Researcher: The target is a DUF6762 family protein from Clostridium tyrobutyricum, and the stretch we have may be only one domain of it. Its sequence: MDFSTLVLIEKDRDTGLIKNRLGSYNAVDGAQYIRKMYYDGNCVNVYFNTNKDVEDWQYYAIFDMFEKYKFNENNFEIEEVEDEYNPTWIVKFDYNNDHNLMENRLNTLCNLINTCINKVFNDIEDKRQEYED
The binder is a 71-residue minibinder, and its starting sequence: SMTEKEIVIQLMQNELRDGVRAVQAGKLTAKEVKSKGEIFFRALHNLVEDPDLKKLISDFHAAFNKIIAAQ

Predicted structure:
Amino acid sequence: MDFSTLVLIEKDRDTGLIKNRLGSYNAVDGAQYIRKMYYDGNCVNVYFNTNKDVEDWQYYAIFDMFEKYKFNENNFEIEEVEDEYNPTWIVKFDYNNDHNLMENRLNTLCNLINTCINKVFNDIEDKRQEYED
Amino acid sequence: SMTEKEIVIQLMQNELRDGVRAVQAGKLTAKEVKSKGEIFFRALHNLVEDPDLKKLISDFHAAFNKIIAAQ
């Protein structure tokens, strides 16, 4: 039996309480950035962040330079989440009750997160002067 | 039907059982299971609002780490 750490939980739309477990999936590289994941009765919601503290100038540079379009190209909706301590995004996509299809979607998402987070930290390396007050 | 607390407890118990089995079977090291467990417990902690339930999750997570390290 594989050890699965990505557990999809259904939250009740009206109460916000945990209502059901929908599935468990193997965690691949990129999963370390996920802060929470749940099905809201309509779609899967995945919150991820930088998984480390950043300086104020990095916060702005990361939001500016993070390549959200790569998520849209893979049929993931993505938005920035404001007022979080570290740069954070929410991803939304359709639930699939086929275990393998859902796991493949999550693996694709984790790979995108991993690639895009690593790339944005490289991309901002020389941008400090542009974003400092 | 199960309450939120009952569901959370069952989820954590299942995760511990599966983690112990993975280490005992040689599929993952204790370090790997603890690292993957951080993802699970963090995500679960972030999904509940009840502070008593958050504390239960944190306490279980600490016990999880000790049990896995002892394998």
Which part of the target does it sit on?

Modeller: Mostly strands: target L6 to I9, K19 to R21 and R35 to Y38, with the loop around F3 at one edge and A31 and Q32 on a nearby helix. Binder helices 1 and 2 cover this surface. All of it, structures and binding effects alike, comes from model predictions, so experiments could show something different.

Researcher: The first step changes two neighbours on helix 2, I39W and F40Y. Is binding better, or not?

Modeller: Not better; predicted binding is about unchanged, so the starting design stays the reference. I39 packs against target A31 and Q32, and F40 against V7. W39 keeps A31 and adds S4, T5 and L6, with a hydrogen bond to S4, while Y40 holds V7 and reaches R21. But the pose shifts, and binder L11 loses I9 and R21. Gains and losses may simply offset.

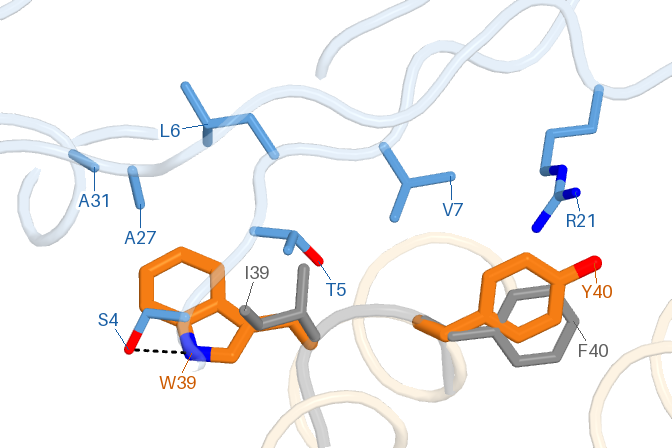
I39W and F40Y on the binder, with target residues S4, T5, L6, V7, R21, A27 and A31; the old side chains are gray, the new ones orange and the target's residues blue. The close-ups each come from a single predicted structure, whose polar contacts are dashed; the discussion ignores those that don't recur across predictions.

Researcher: Next, helix 1 takes E4I and I7L together. My colleague thinks this variant binds more poorly than the reference. Is that true?

Modeller: Yes, your colleague is right, by a large margin in the predictions. In the reference, E4 lies along target L17 and I18 and its side chain hydrogen-bonds to the backbone of I18; I7 covers I18 and K19. The variant gives no pose worth trusting. Isoleucine can't make E4's hydrogen bond, which may matter, but the two swaps aren't separated here.

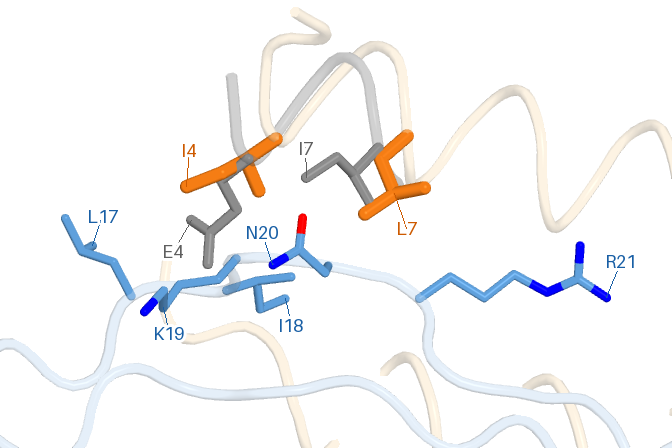
E4I and I7L on the binder, with target residues L17, I18, K19, N20 and R21.

Researcher: Does the pair N14Q on helix 1 and K31E on helix 2 bring about stronger binding than the reference?

Modeller: Yes, stronger binding is predicted, so both swaps are carried forward. Neither residue has a steady contact with the target, before or after, so the contacts don't explain the gain.

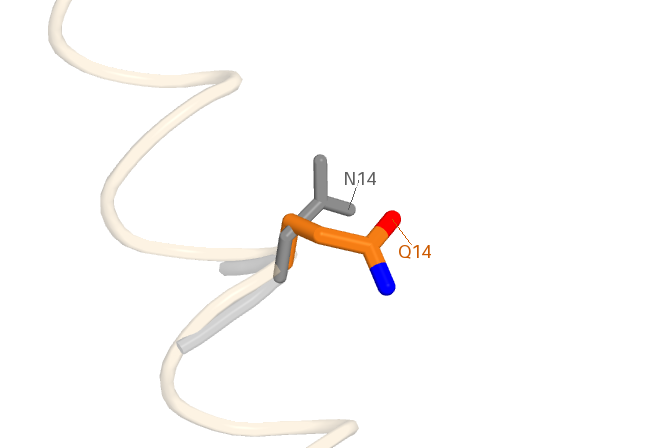
N14Q on the binder, with no target residue close enough to be drawn.

Researcher: Now E4R alone. Is binding better after it, or not?

Modeller: Not. It's predicted to be far worse, and the reference stands. E4's packing on target L17 and I18 and its bond to the I18 backbone give way to a variant with no reliable pose. The swap reverses the side chain's charge, which is a plausible reason. This time nothing else changed, so the loss belongs to position 4.

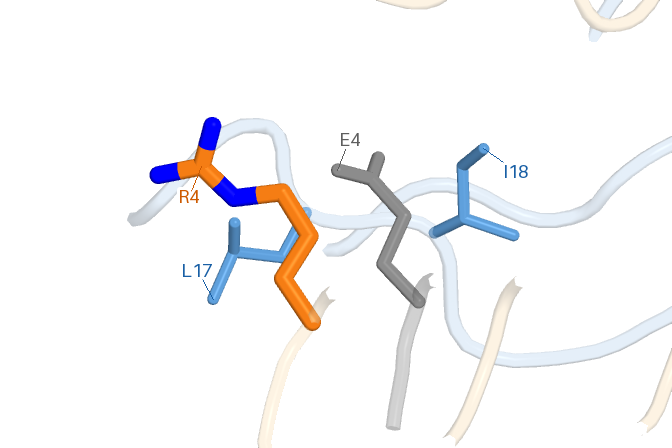
E4R on the binder, with target residues L17 and I18.

Researcher: R42G, in the middle of helix 2: my colleague expects poorer binding than the reference. Do you agree?

Modeller: Yes, and the predicted drop is large. R42 hydrogen-bonds to the backbone of target Q32 and I34 and packs on R35, despite the like charge there. G42 has no side chain to do any of this. The pose shifts too: binder L11 loses I9, and D18 and L28 lose F3, while V8, E15 and E32 pick up new contacts. Losing R42's hydrogen bonds is the likeliest cause.

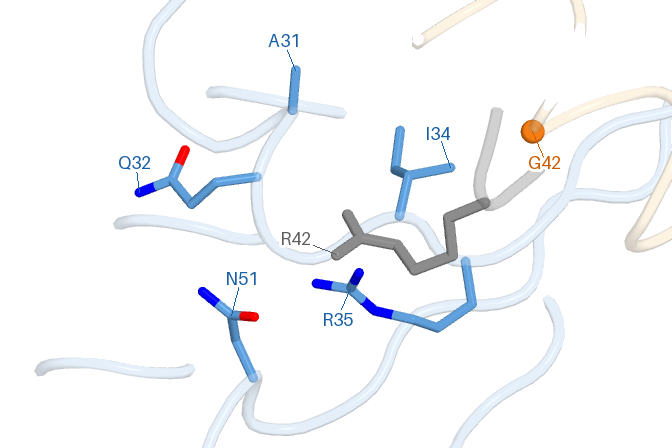
R42G on the binder, with target residues A31, Q32, I34, R35 and N51.

Researcher: Does E15S, on helix 1, bring about stronger binding than the reference?

Modeller: Yes, the predictions favor it, and S15 is carried forward. E15 packs on target F3; the shorter S15 hardly reaches it. Elsewhere, the backbones of binder K36 and L47 gain hydrogen bonds to target T5 and K11. Perhaps the smaller side chain lets the helices settle better, though that is only an inference.

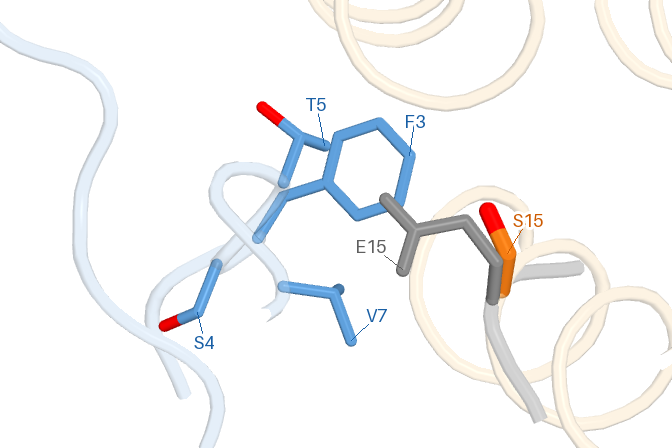
E15S on the binder, with target residues F3, S4, T5 and V7.

Researcher: Further along helix 1, D18E and R21Y go in together. Is binding better, or not?

Modeller: Not better; it's predicted to be about the same, and the reference is kept. E18 packs on target F3 just as D18 does, and keeps the negative charge. R21 leans on M1, and Y21 loses that contact. The M1 contact may contribute little.

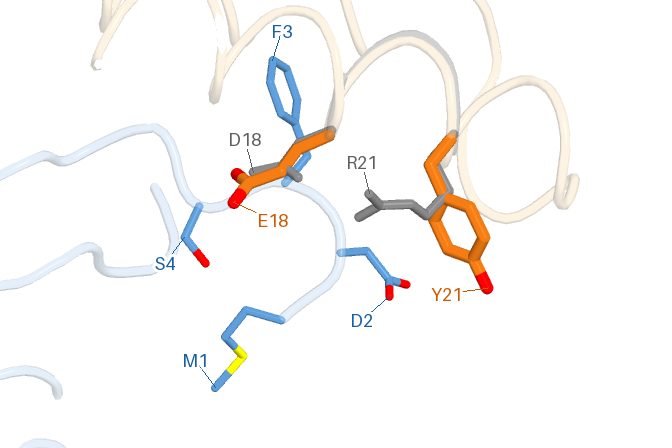
D18E and R21Y on the binder, with target residues M1, D2, F3 and S4.

Researcher: The next step pairs E4Q with K36I on helix 2. Is it true, as my colleague thinks, that this variant binds more poorly?

Modeller: Yes, much more poorly in the predictions. Q4 keeps every contact of E4, including the hydrogen bond to the I18 backbone. I36 still packs on target F3 and now on T5, but its backbone bond to T5 is gone. So are F40's contact with T5, L47's backbone bond to K11 and F64's packing on F3. Each swap removes a charge, which may count, but the step can't say which one does the harm.

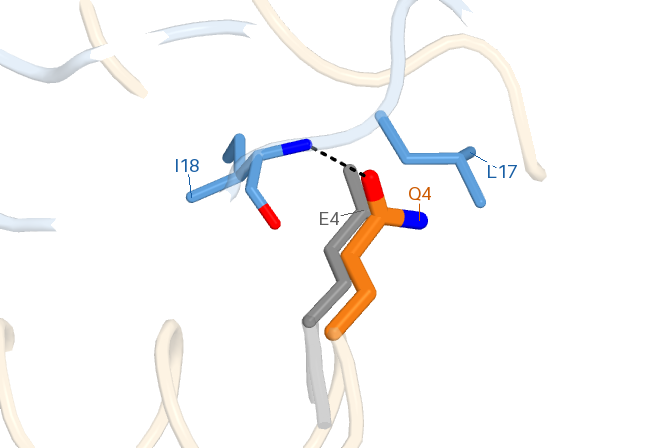
E4Q on the binder, with target residues L17 and I18.

Researcher: Does A43N, on helix 2, bring about stronger binding than the reference?

Modeller: No; predicted binding roughly matches the reference, which stays. A43 only grazes target R35 and K36, whereas the side chain of N43 hydrogen-bonds to the backbone of V7 and M37. Burying a polar group has a cost, which may cancel the gain.

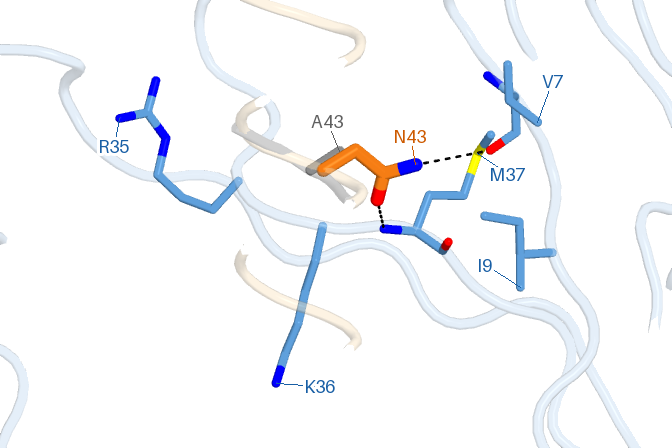
A43N on the binder, with target residues V7, I9, R35, K36 and M37.

Researcher: E4L and D18A, both on helix 1: is binding better after them, or not?

Modeller: Not. It's predicted to be far worse, with no dependable pose. E4 has its place by target L17 and I18, and D18 packs on F3. Leucine can't replace E4's hydrogen bond, a likely part of the problem, though D18A may add to it.

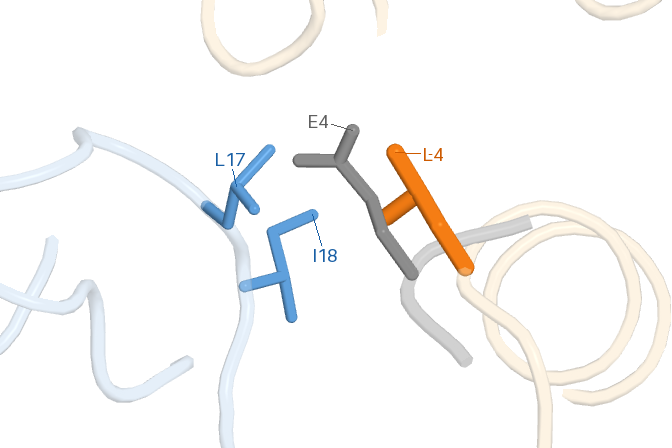
E4L on the binder, with target residues L17 and I18.

Researcher: Two helix 2 swaps now, V33A and L47N. My colleague thinks the variant binds more poorly than the reference. Does it?

Modeller: No, it's predicted to bind more strongly, and both swaps are carried forward. A33 nearly gives up V33's packing on target F3. N47 keeps I9 and K36, trades Y38 for K11, and adds a side-chain hydrogen bond to the backbone of M37; its own backbone bond to K11 remains. That polar gain may explain the improvement, but the pair was tried only together.

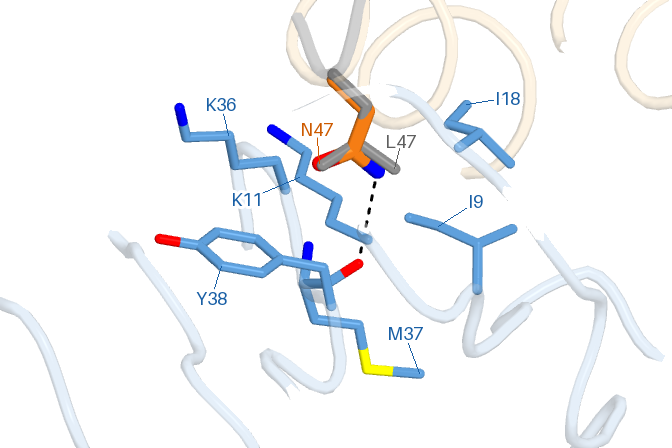
L47N on the binder, with target residues I9, K11, I18, K36, M37 and Y38.

Researcher: Does E4I with A22F, both on helix 1, bring about stronger binding than the reference?

Modeller: No, binding is predicted to weaken greatly. F22 packs on target M1, D2 and F3, where A22 only brushes F3. But I4 keeps L17 alone, losing I18 and the hydrogen bond to its backbone. I7 also loses K19, N47 loses K36, and K36's backbone loses T5. The new aromatic contacts apparently don't make up for this.

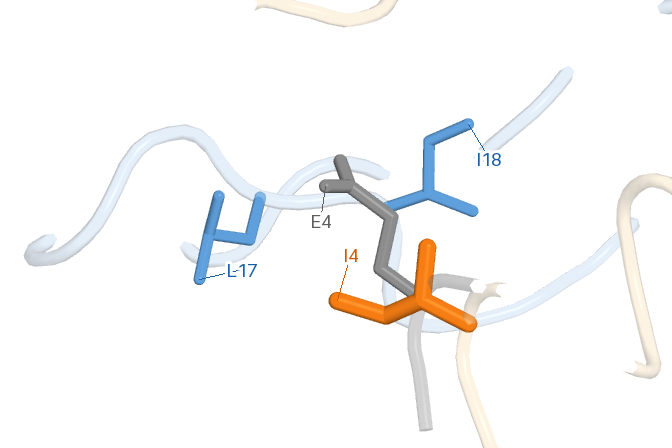
E4I on the binder, with target residues L17 and I18.

Researcher: Back to position 43, with A43I. Is binding better, or not?

Modeller: Not better; about unchanged in the predictions, so A43 stays. I43 packs on target V7 and I34 instead of K36, while neighbouring I39 loses Q32. Extra greasy contact in one place may be paid for in the other.

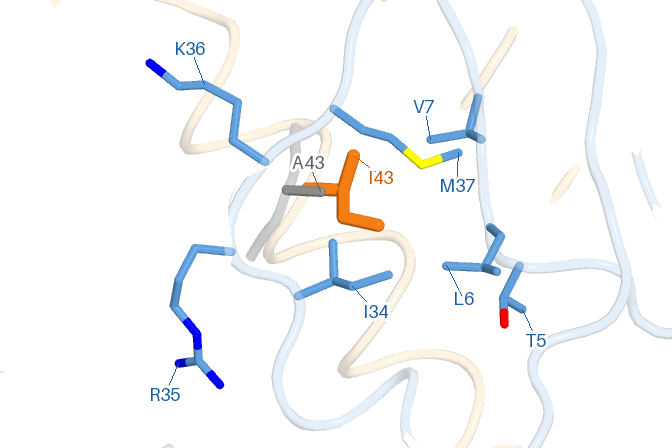
A43I on the binder, with target residues T5, L6, V7, I34, R35, K36 and M37.

Researcher: K27H in the loop comes with N47R on helix 2. Is my colleague right to expect poorer binding than the reference?

Modeller: Yes, far poorer by prediction, and no pose holds up. K27 forms a salt bridge with target D2, and N47 sits among I9, K11 and K36, bonded to the M37 backbone. R47 would bring positive charge near two target lysines, a plausible fault, but K27H could also share the blame.

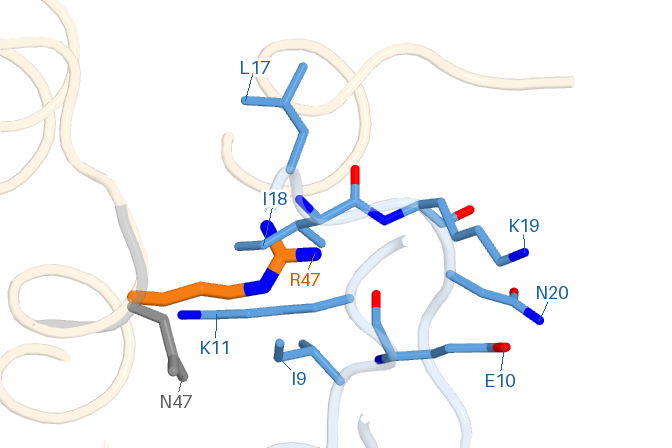
N47R on the binder, laid onto the earlier design's pose, with target residues I9, E10, K11, L17, I18, K19 and N20.

Researcher: Does I39A, alone on helix 2, bring about stronger binding than the reference?

Modeller: No, it's predicted to weaken binding plainly. I39 packs on target A31 and Q32; A39 has no steady contact, and K36's backbone bond to T5 goes too. Alanine is probably too small to fill the space.

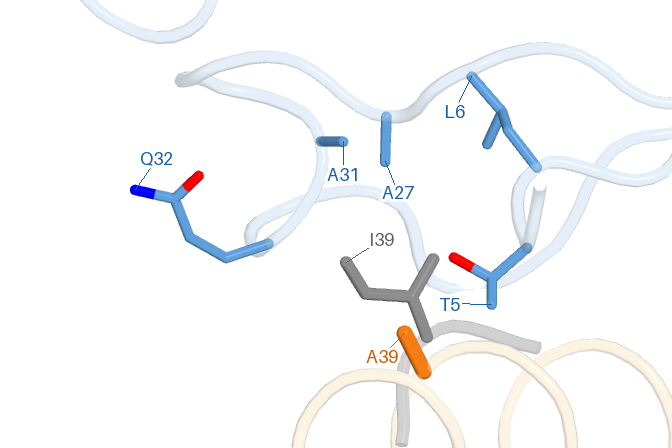
I39A on the binder, with target residues T5, L6, A27, A31 and Q32.

Researcher: E4R returns, now with F40V on helix 2. Is binding better, or not?

Modeller: Not. It's predicted to be worse, and the reference holds. R4 still packs on target L17 and I18 but loses the bond to the I18 backbone, and V40 keeps F40's contacts with T5 and V7. I7, L11 and I39 each gain a contact, while I39 loses Q32 and K36's backbone loses T5. The missing bond at position 4 is a reasonable suspect, with F40V not ruled out.

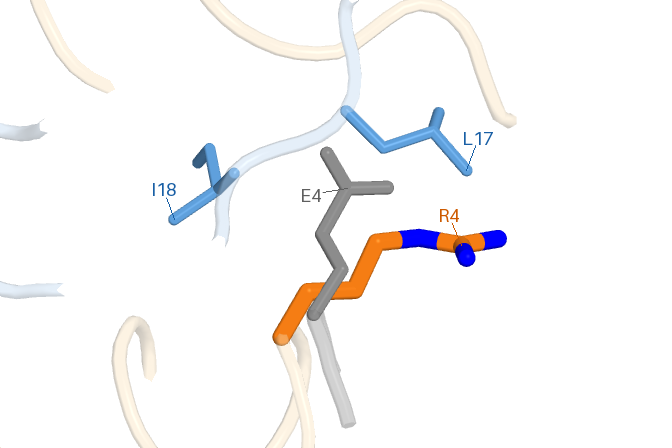
E4R on the binder, with target residues L17 and I18.

Researcher: Then K36E and A43R, both on helix 2. Does my colleague have it right that this variant binds more poorly?

Modeller: Yes, far more poorly in the predictions. K36 packs on target F3 and T5 and bonds to the A27 backbone; E36 turns to S4 instead. R43 gains L6, I34 and R35, plus hydrogen bonds to the backbone of A31 and I34, yet I39 loses A31 and Q32, and F40 loses T5. Reversing the charge at 36 may hurt, but A43R came with it.

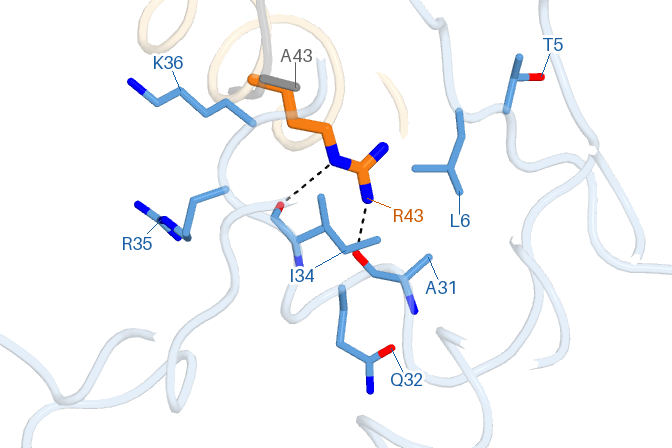
A43R on the binder, with target residues T5, L6, A31, Q32, I34, R35 and K36.

Researcher: So which design is best overall?

Modeller: The reference carrying N14Q, K31E, E15S, V33A and L47N, predicted to bind far better than the starting design. Its sequence: SMTEKEIVIQLMQQSLRDGVRAVQAGKLTAEEAKSKGEIFFRALHNNVEDPDLKKLISDFHAAFNKIIAAQ

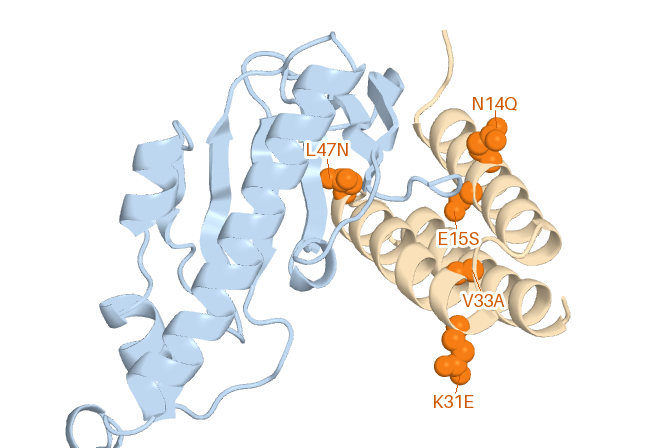
The whole complex, with the target in pale blue, the binder in pale orange and the side chains that differ from the start as orange spheres.

Researcher: What, then, does this target want from a binder?

Modeller: The predictions favor glutamate at binder position 4, beside target L17 and I18. Every variant that changed it fared worse, though only E4R was tested alone, and glutamine kept the contacts in a variant that still failed. They also favor a long side chain at 42 that can hydrogen-bond to the backbone of Q32 and I34, as arginine does; glycine fails there.

At 39, they favor a bulky hydrophobic residue against A31 and Q32. Alanine is too little, while tryptophan, tried with F40Y, held level. Lysine looks worth keeping at 36, near F3 and T5, and asparagine at 47, by the M37 backbone, but those swaps always came with others. Position 43 is forgiving: asparagine and isoleucine change little.

Around F3, more contact isn't clearly better, since E15S trimmed it and gained. What to avoid is giving up the bonds to the target's backbone for greasy bulk, or, more tentatively, adding positive charge near K11 and K36.